The target is the DNA repair protein RadC from Clostridium, or possibly one domain of it.

Target sequence: MYTKNYIKKNKKFLFLRKKLCSASHTYKYVKKFFRYCDKEILIAITLDSKNYVTSISIVSIGSTNTLNTTPREVFKAAIITNATSIILVHNHPSGDPTPSKHDIKETLLFVECSNLLGIKFLDHIIIGDDNFFSFKKNNII

Starting minibinder, 91 residues: MEFIELLISMLRNGFAPHFFLRSGGLDIDEEEEERIVEAIAENIEELVRARDRGEDKTIRLKVKPRISVILVLEGNEVNGFIFVSPSEDEQ

Folding the sequences together gives this model.
């Protein structure tokens, strides 16, 4: 117990300085938050040039296919923290992480905005029931 | 309490939290993160009371000599700025 459990696996999860290098890392980083959410919530995670988290923001609360947000709100944290990149995450309370047409349209708009701002849009991840959809892994962005 | 549980708690109190880490690349260890989370959690009731009165609020927290937190309430939005500086022994 002591040797195997505490030496190899007992380093506490550091949230504020987490390095995120993949869609799977991001999913594991946020999935506990969404387990307790019964509303559609959009969060923005910003990263520095070494992929360490510099901010986390709840950008939109409540259901809407219209996403009650704008590029200004999405990218505000990246500007404040001088972040080099951003990841968007939201959940589908239905459990189906498949993006809607609106999700796709809005994501492509945010990618275009990120290019203008010089902030790399790394991914948009949709959380379902114990699974996720990654826009980057599915070659949508 | 973990940071993710703090986020859930703030959401359940009707807040939209935004946390910004201003560390200049300096690391935070496990104990420091726990202290940050505790300090913020201890002030949630004050934020609730201020919001219920329709008041803006700024709360300044000296968590450790090298770690300060500023919480800014406006409406249901809480902006948390976490500042990390070099230790006093390094200055």
């Amino acid at each position: 117990m002591y040797t195997k459990n505490y030496i190899k696996k007992n380093k506490k999860f550091l949230f504020l300085r987490k390095k995120l290098c993949s869609a799977s890392h991001t999913y594991k980083y946020v999935k506990k938050f969404f387990r307790y959410c019964d509303k559609e919530i959009l969060i923005a995670i910003t990263l520095d040039s070494k992929n360490y988290v510099t901010s986390i923001s709840i950008v939109s609360i409540g259901s809407t296919n219209t996403l009650n947000t704008t590029p200004r709100e999405v990218f505000k944290a990246a500007i404040i923290t001088n972040a080099t990149s951003i990841i968007l995450v939201h959940n589908h309370p239905s459990g189906d992480p498949t993006p809607s047409k609106h999700d796709i349209k809005e994501t492509l708009l945010f990618v275009e905005c990120s290019n203008l701002l010089g902030i790399k849009f790394l991914d948009h991840i949709i959380i379902g029931d114990d699974n996720f959809f990654s826009f980057k892994k599915n070659n949508i962005i | 309490m973990e940071f993710i549980e703090l986020l859930i708690s703030m959401l359940r109190n009707g807040f939209a939290p935004h946390f910004f880490l201003r560390s200049g690349g300096l690391d935070i260890d496990e104990e420091e993160e726990e202290r940050i989370v505790e300090a913020i959690a201890e002030n949630i009731e004050e934020l609730v009371r201020a919001r219920d009165r329709g008041e803006d609020k700024t709360i300044r927290l000296k968590v450790k000599p090298r770690i300060s937190v500023i919480l800014v309430l406006e409406g249901n939005e809480v902006n948390g700025f976490i500042f990390v500086s070099p230790s006093e022994d390094e200055q």

The site on RadC spans a loop (K12 to R17), an exposed strand (T54 to I58) and helical surfaces around F33 and I80. All structures and changes in binding described here come from computation, with no experiment to confirm them. Mutations always refer to the binder, and each variant is built on and compared with the working design, the best so far.

What does R12N+H18N+D27E+I28V do to the starting design?

Prediction: Affinity is much lower, so the starting design stays. On the binder's first strand, N18 trades histidine's hydrogen bond to target S57 for one to the backbone of target I58. In the binder's loop, E27 loses the salt bridge to target R17, and the smaller V28 leaves target L16. Any of these losses could contribute.

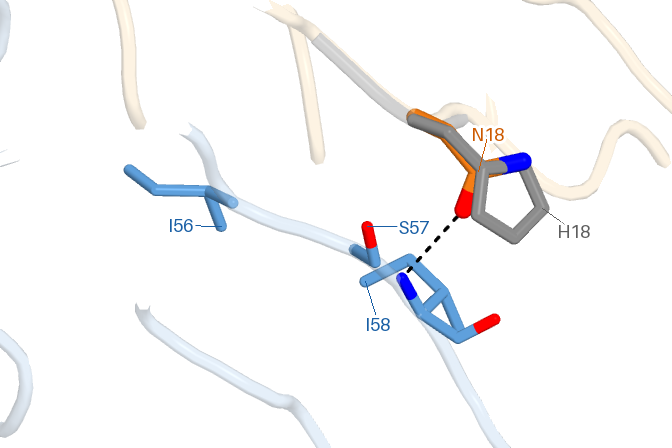
H18N beside target I56, S57 and I58, with the old side chain gray, the new one orange and target residues blue. Each close-up shows one of several predicted models, with close polar atoms joined by dashes; a bond that most other predictions lack is treated as absent in the text.

How does F20Y, on the first strand, fare?

Prediction: It boosts binding and enters the working design. The ring still lies against target A77, I80 and T81, though it leaves S55. The added hydroxyl may suit this partly polar surface, but no new hydrogen bond appears, so the contacts do not explain the gain.

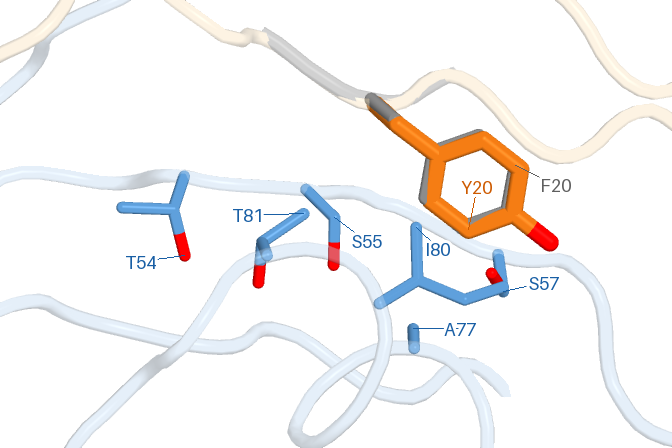
F20Y near target S55, A77, I80 and T81.

What about L7M, in the first helix?

Prediction: It is neutral and is not kept. Leucine touches target F15 and F33, and the longer, flexible methionine also reaches I56 and I58. Touching more of a hydrophobic patch evidently need not improve a design.

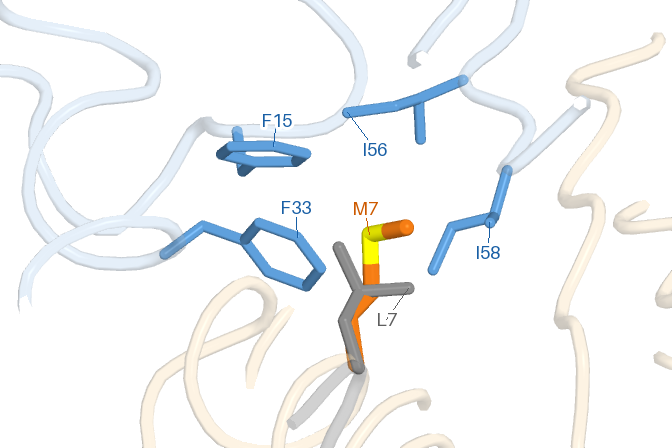
L7M among target F15, F33, I56 and I58.

What follows from I4L+E5D+Y20E?

Prediction: The variant underperforms badly in silico and is dropped. It cannot be placed reliably on the target, so its contacts are unknown. Previously, binder I4 lay against target F15, K32 and F33, and binder E5 paired with that lysine. Replacing the Y20 ring with a charge beside target A77 and I80 is a plausible cause, though untested alone.

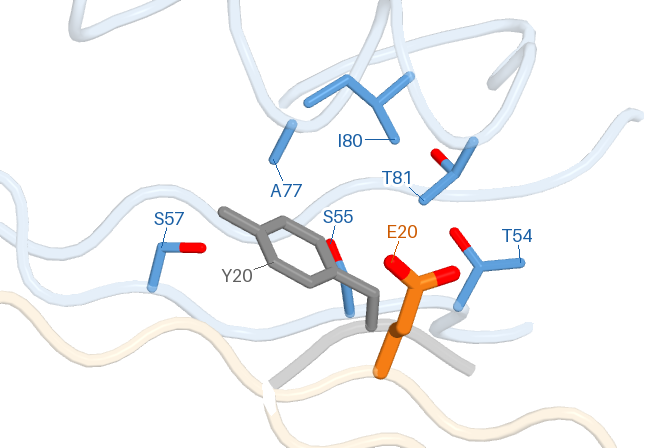
Y20E near target A77, I80 and T81.

How does I4W+L21H+I28F compare?

Prediction: Binding is diminished, and the working design stands. W4 keeps target F33 and gains Y29, but gives up F15 and K32. On the first strand, H21 preserves the backbone hydrogen bond to target T54 while losing leucine's side-chain packing against T54 and R17. These losses may outweigh the reach of F28, which adds target L14.

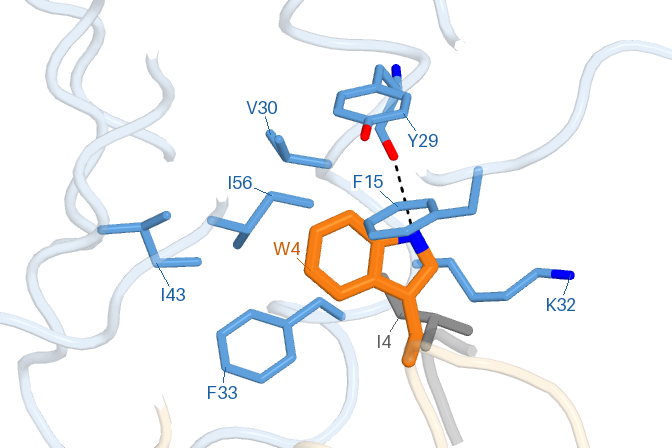
I4W near target F15, Y29, K32 and F33.

What is the effect of I4F+I8L+A16T+G80A?

Prediction: Affinity is higher, and all four mutations carry forward. In the first helix, F4 holds target F15 and F33 and exchanges K32 for Y29 and V30, while L8 adds target Y36. T16 rests against target I58, which alanine only grazed, and A80 stays off the interface. Fuller coverage of the aromatic patch is a likely reason, but no mutation can be credited separately.

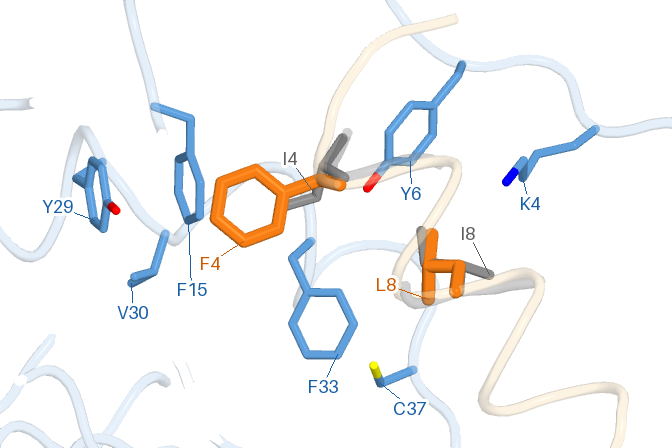
I4F and I8L near target F15, Y29, V30 and F33.

Where does E5D+P17D+I82T lead?

Prediction: The combination is strongly deleterious and is discarded. At the start of the first strand, D17 keeps the backbone hydrogen bond to target I58 but loses proline's nonpolar contact with it. T82, on the fourth strand, lets go of target L16, and the binder shifts. D5 forms a salt bridge with target K32, apparently too little to offset the lost packing.

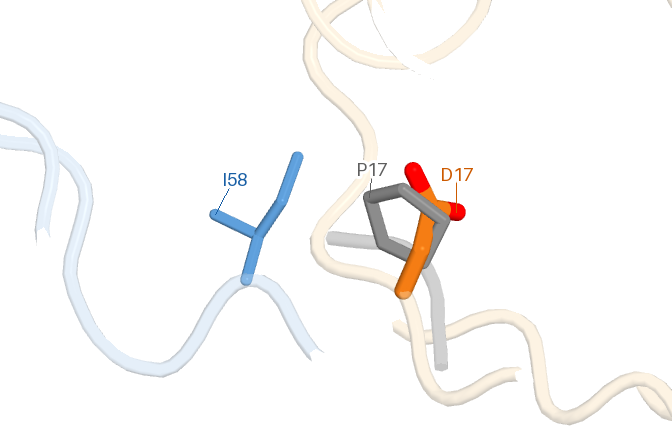
P17D beside target I58.

What happens with R12L+F15L+I28W+E33W?

Prediction: Binding is sharply diminished, so nothing is kept. In the binder's second helix, E33 had nestled against target L14, F15 and L16, hydrogen bonding to the backbone of the latter two. Tryptophan cannot accept those bonds and loses the contact altogether. W28 moves from target L16 to R17, and binder F3, I36 and I82 also release L16. Losing this grip on the loop probably matters most.

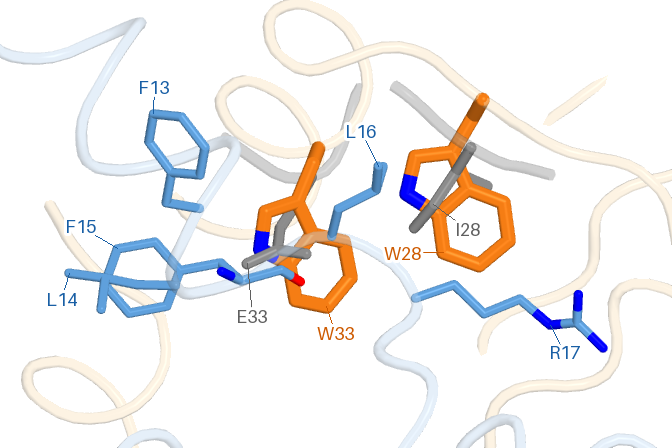
E33W and I28W along target residues F13 to R17.

How does R12K+H18R+I82G perform?

Prediction: It falls far short of the working design in silico and is set aside. R18 gains a salt bridge to target E73, but loses the hydrogen bond to target S57 and brings positive charge near target K76. G82 has no side chain to offer target L16. The new ion pair seems a poor exchange.

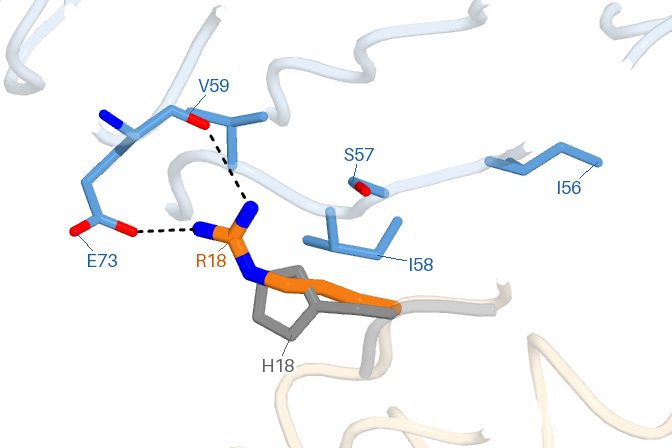
R18 replacing histidine in H18R, near target S57 and E73.

What comes of E5D+H18N+Y20I?

Prediction: Affinity is far lower, and the working design is unchanged. This time N18 retains the hydrogen bond to target S57, and position 5 is out of contact before and after. The clearest loss is at I20, which only brushes target I80 and T81 and misses A77. Hydrophobicity alone may not replace a ring's reach.

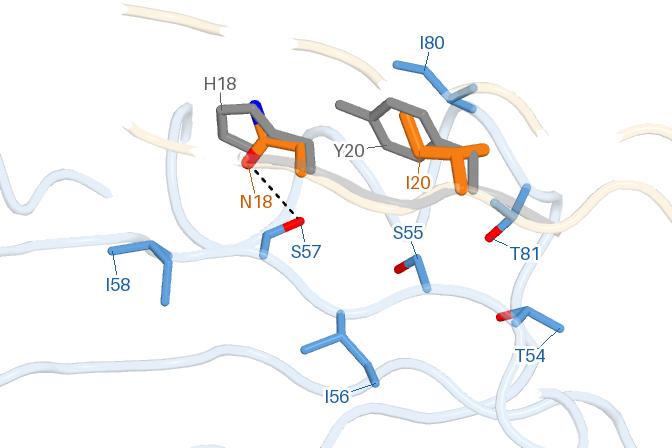
Y20I and H18N near target S57, I80 and T81.

What does G24K+D27N+E31D change?

Prediction: The variant is neutral and is not adopted. Positions 24 and 31 stay away from the target. N27 turns the salt bridge with target R17 into a hydrogen bond, suggesting that an uncharged polar partner can suffice there.

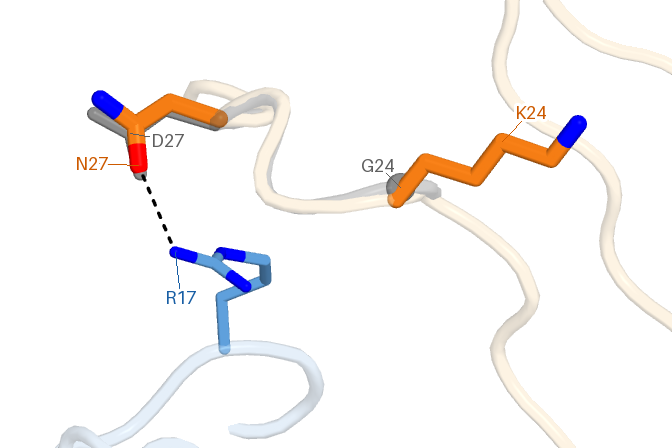
D27N and G24K near target R17.

How does F15T+H18M+G25Q turn out?

Prediction: It is highly deleterious and goes no further. M18 touches target S57 and K76 but forfeits the hydrogen bond to the serine. In the binder's loop, Q25 meets target Y52 and loses glycine's backbone bond to target R17, and the salt bridge from binder D27 disappears too. Glycine may allow a loop shape that presents both groups to the arginine.

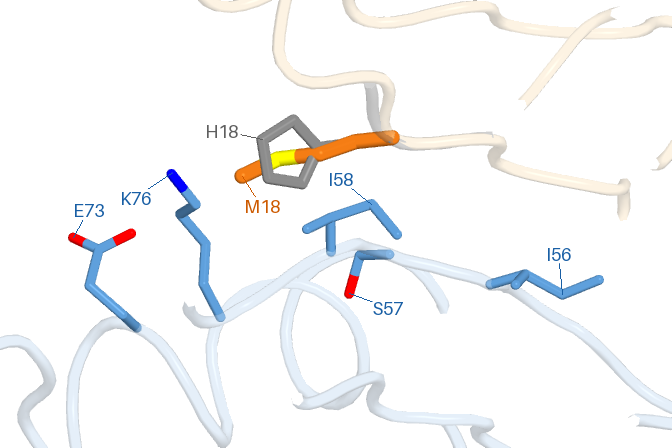
H18M near target S57, E73 and K76.

What is the result of E2M+F4W+P17A+E30Q?

Prediction: Affinity is about the same, so these mutations are left behind. W4 keeps target F15 and F33 and exchanges Y29 and V30 for K32 and Y36, while Q30 settles against target L14. M2 loses the salt bridge to target K32, and A17 retains only its backbone bond to target I58. Gains and losses may cancel, and tryptophan at position 4 appears tolerable in this setting.

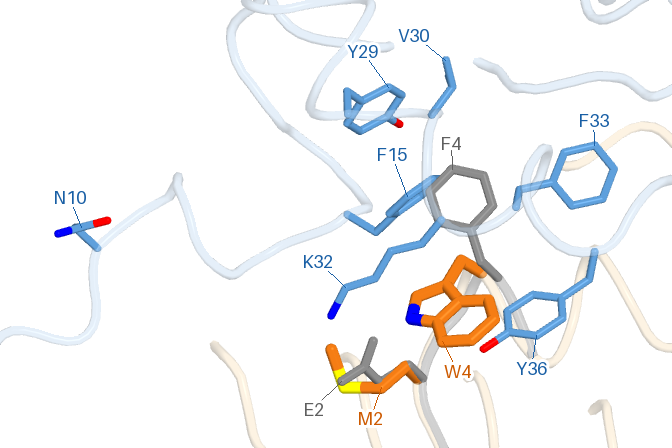
F4W and E2M near target F15, K32, F33 and Y36.

What does L7M+L11I+S23F bring?

Prediction: The variant outperforms the working design in silico and replaces it. In the first helix, M7 keeps target F33 and swaps I58 for I56, while I11 adds target I61 to F33 and I58. In the loop, F23 covers target L16, where serine only skimmed R17. Since L7M was neutral earlier, the other two mutations may supply the benefit, although the background has changed.

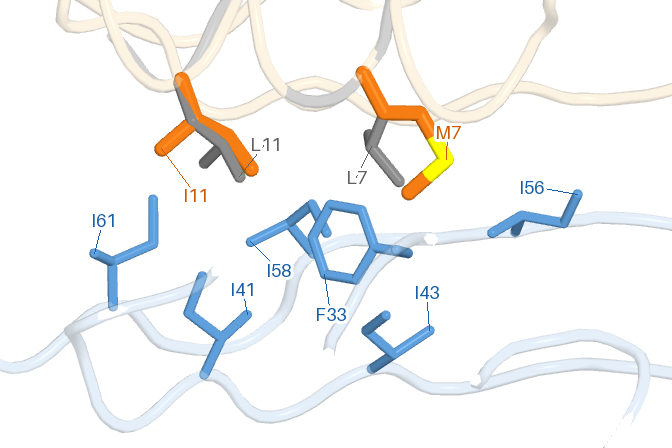
L11I and L7M near target F33, I56, I58 and I61.

How does L21Y+F23V+D29M affect binding?

Prediction: Binding is diminished, and the variant is passed over. Y21 keeps target L16 and the backbone bond to target T54, but swaps side-chain contact with V53 and T54 for R17. V23 no longer reaches target L16, and position 29 remains peripheral. Leucine and phenylalanine seem to fit this corner better.

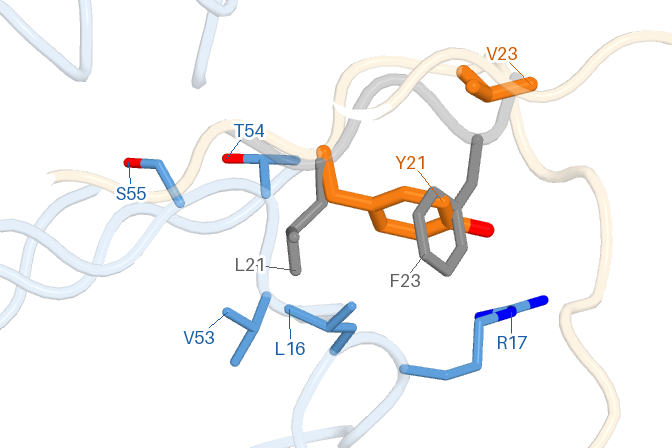
L21Y and F23V near target L16, R17, V53 and T54.

What happens with F4V+H18N+R22T+F23V?

Prediction: Affinity is much lower, leaving the working design in place. The small V4 loses target Y36, which F4 had come to touch, and V23 again leaves target L16. N18 exchanges its bond to target S57 for one to the I58 backbone, while binder P17 loses its own bond there. T22 makes no lasting contact. Reduced packing and disturbed strand pairing could both contribute.

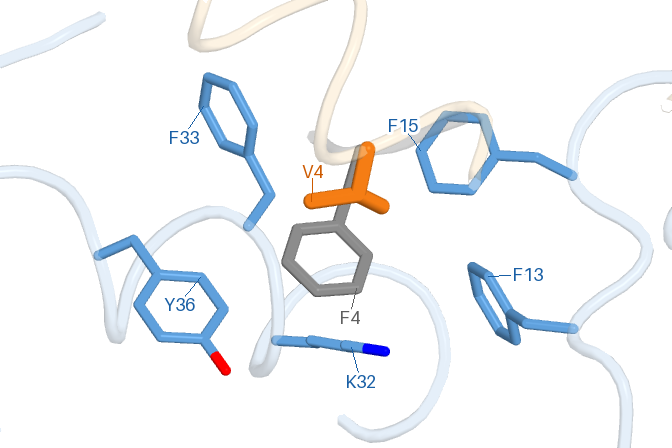
F4V near target F15, K32, F33 and Y36.

The best design overall carries I4F+L7M+I8L+L11I+A16T+F20Y+S23F+G80A. Its predicted affinity is far higher than that of the start, and its interface is modelled with confidence.

Final sequence: MEFFELMLSMIRNGFTPHFYLRFGGLDIDEEEEERIVEAIAENIEELVRARDRGEDKTIRLKVKPRISVILVLEGNEVNAFIFVSPSEDEQ

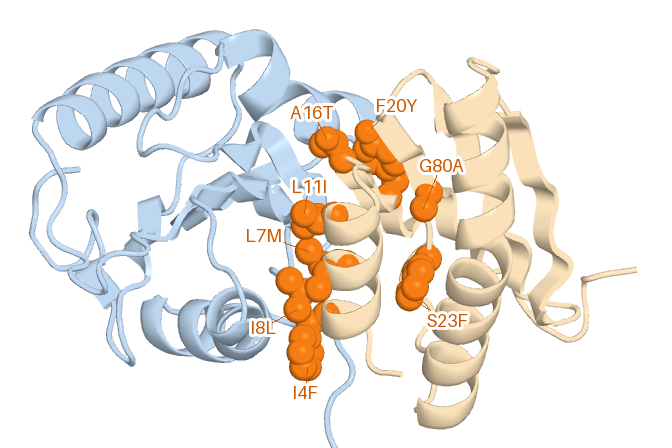
The final complex, with the target pale blue, the binder pale orange and side chains that differ from the start as orange spheres.

For this target, the predictions favor a nonpolar face on the binder's first helix, with aromatic F3 and F4 and aliphatic M7, L8 and I11 covering target F15, F33, Y36, I56, I58 and I61. They also favor a binder strand paired through positions 17, 19 and 21 with the backbone of target I58, I56 and T54. That strand does best with H18 at target S57, tyrosine at 20 against target A77, I80 and T81, and leucine at 21.

At the target's loop, the favored design surrounds L16 with binder F23, I28 and I36, bonds to the backbone through E33, and meets R17 with the G25 and L26 backbone and aspartate or asparagine at 27.

The predictions discourage charged side chains at binder positions 17 and 20, small ones at 4 and 23, and replacing H18, G25 or E33. These warnings come from combined mutations, so each is an inference. In these variants, new salt bridges do not rescue predicted binding when packing or hydrogen bonds are lost.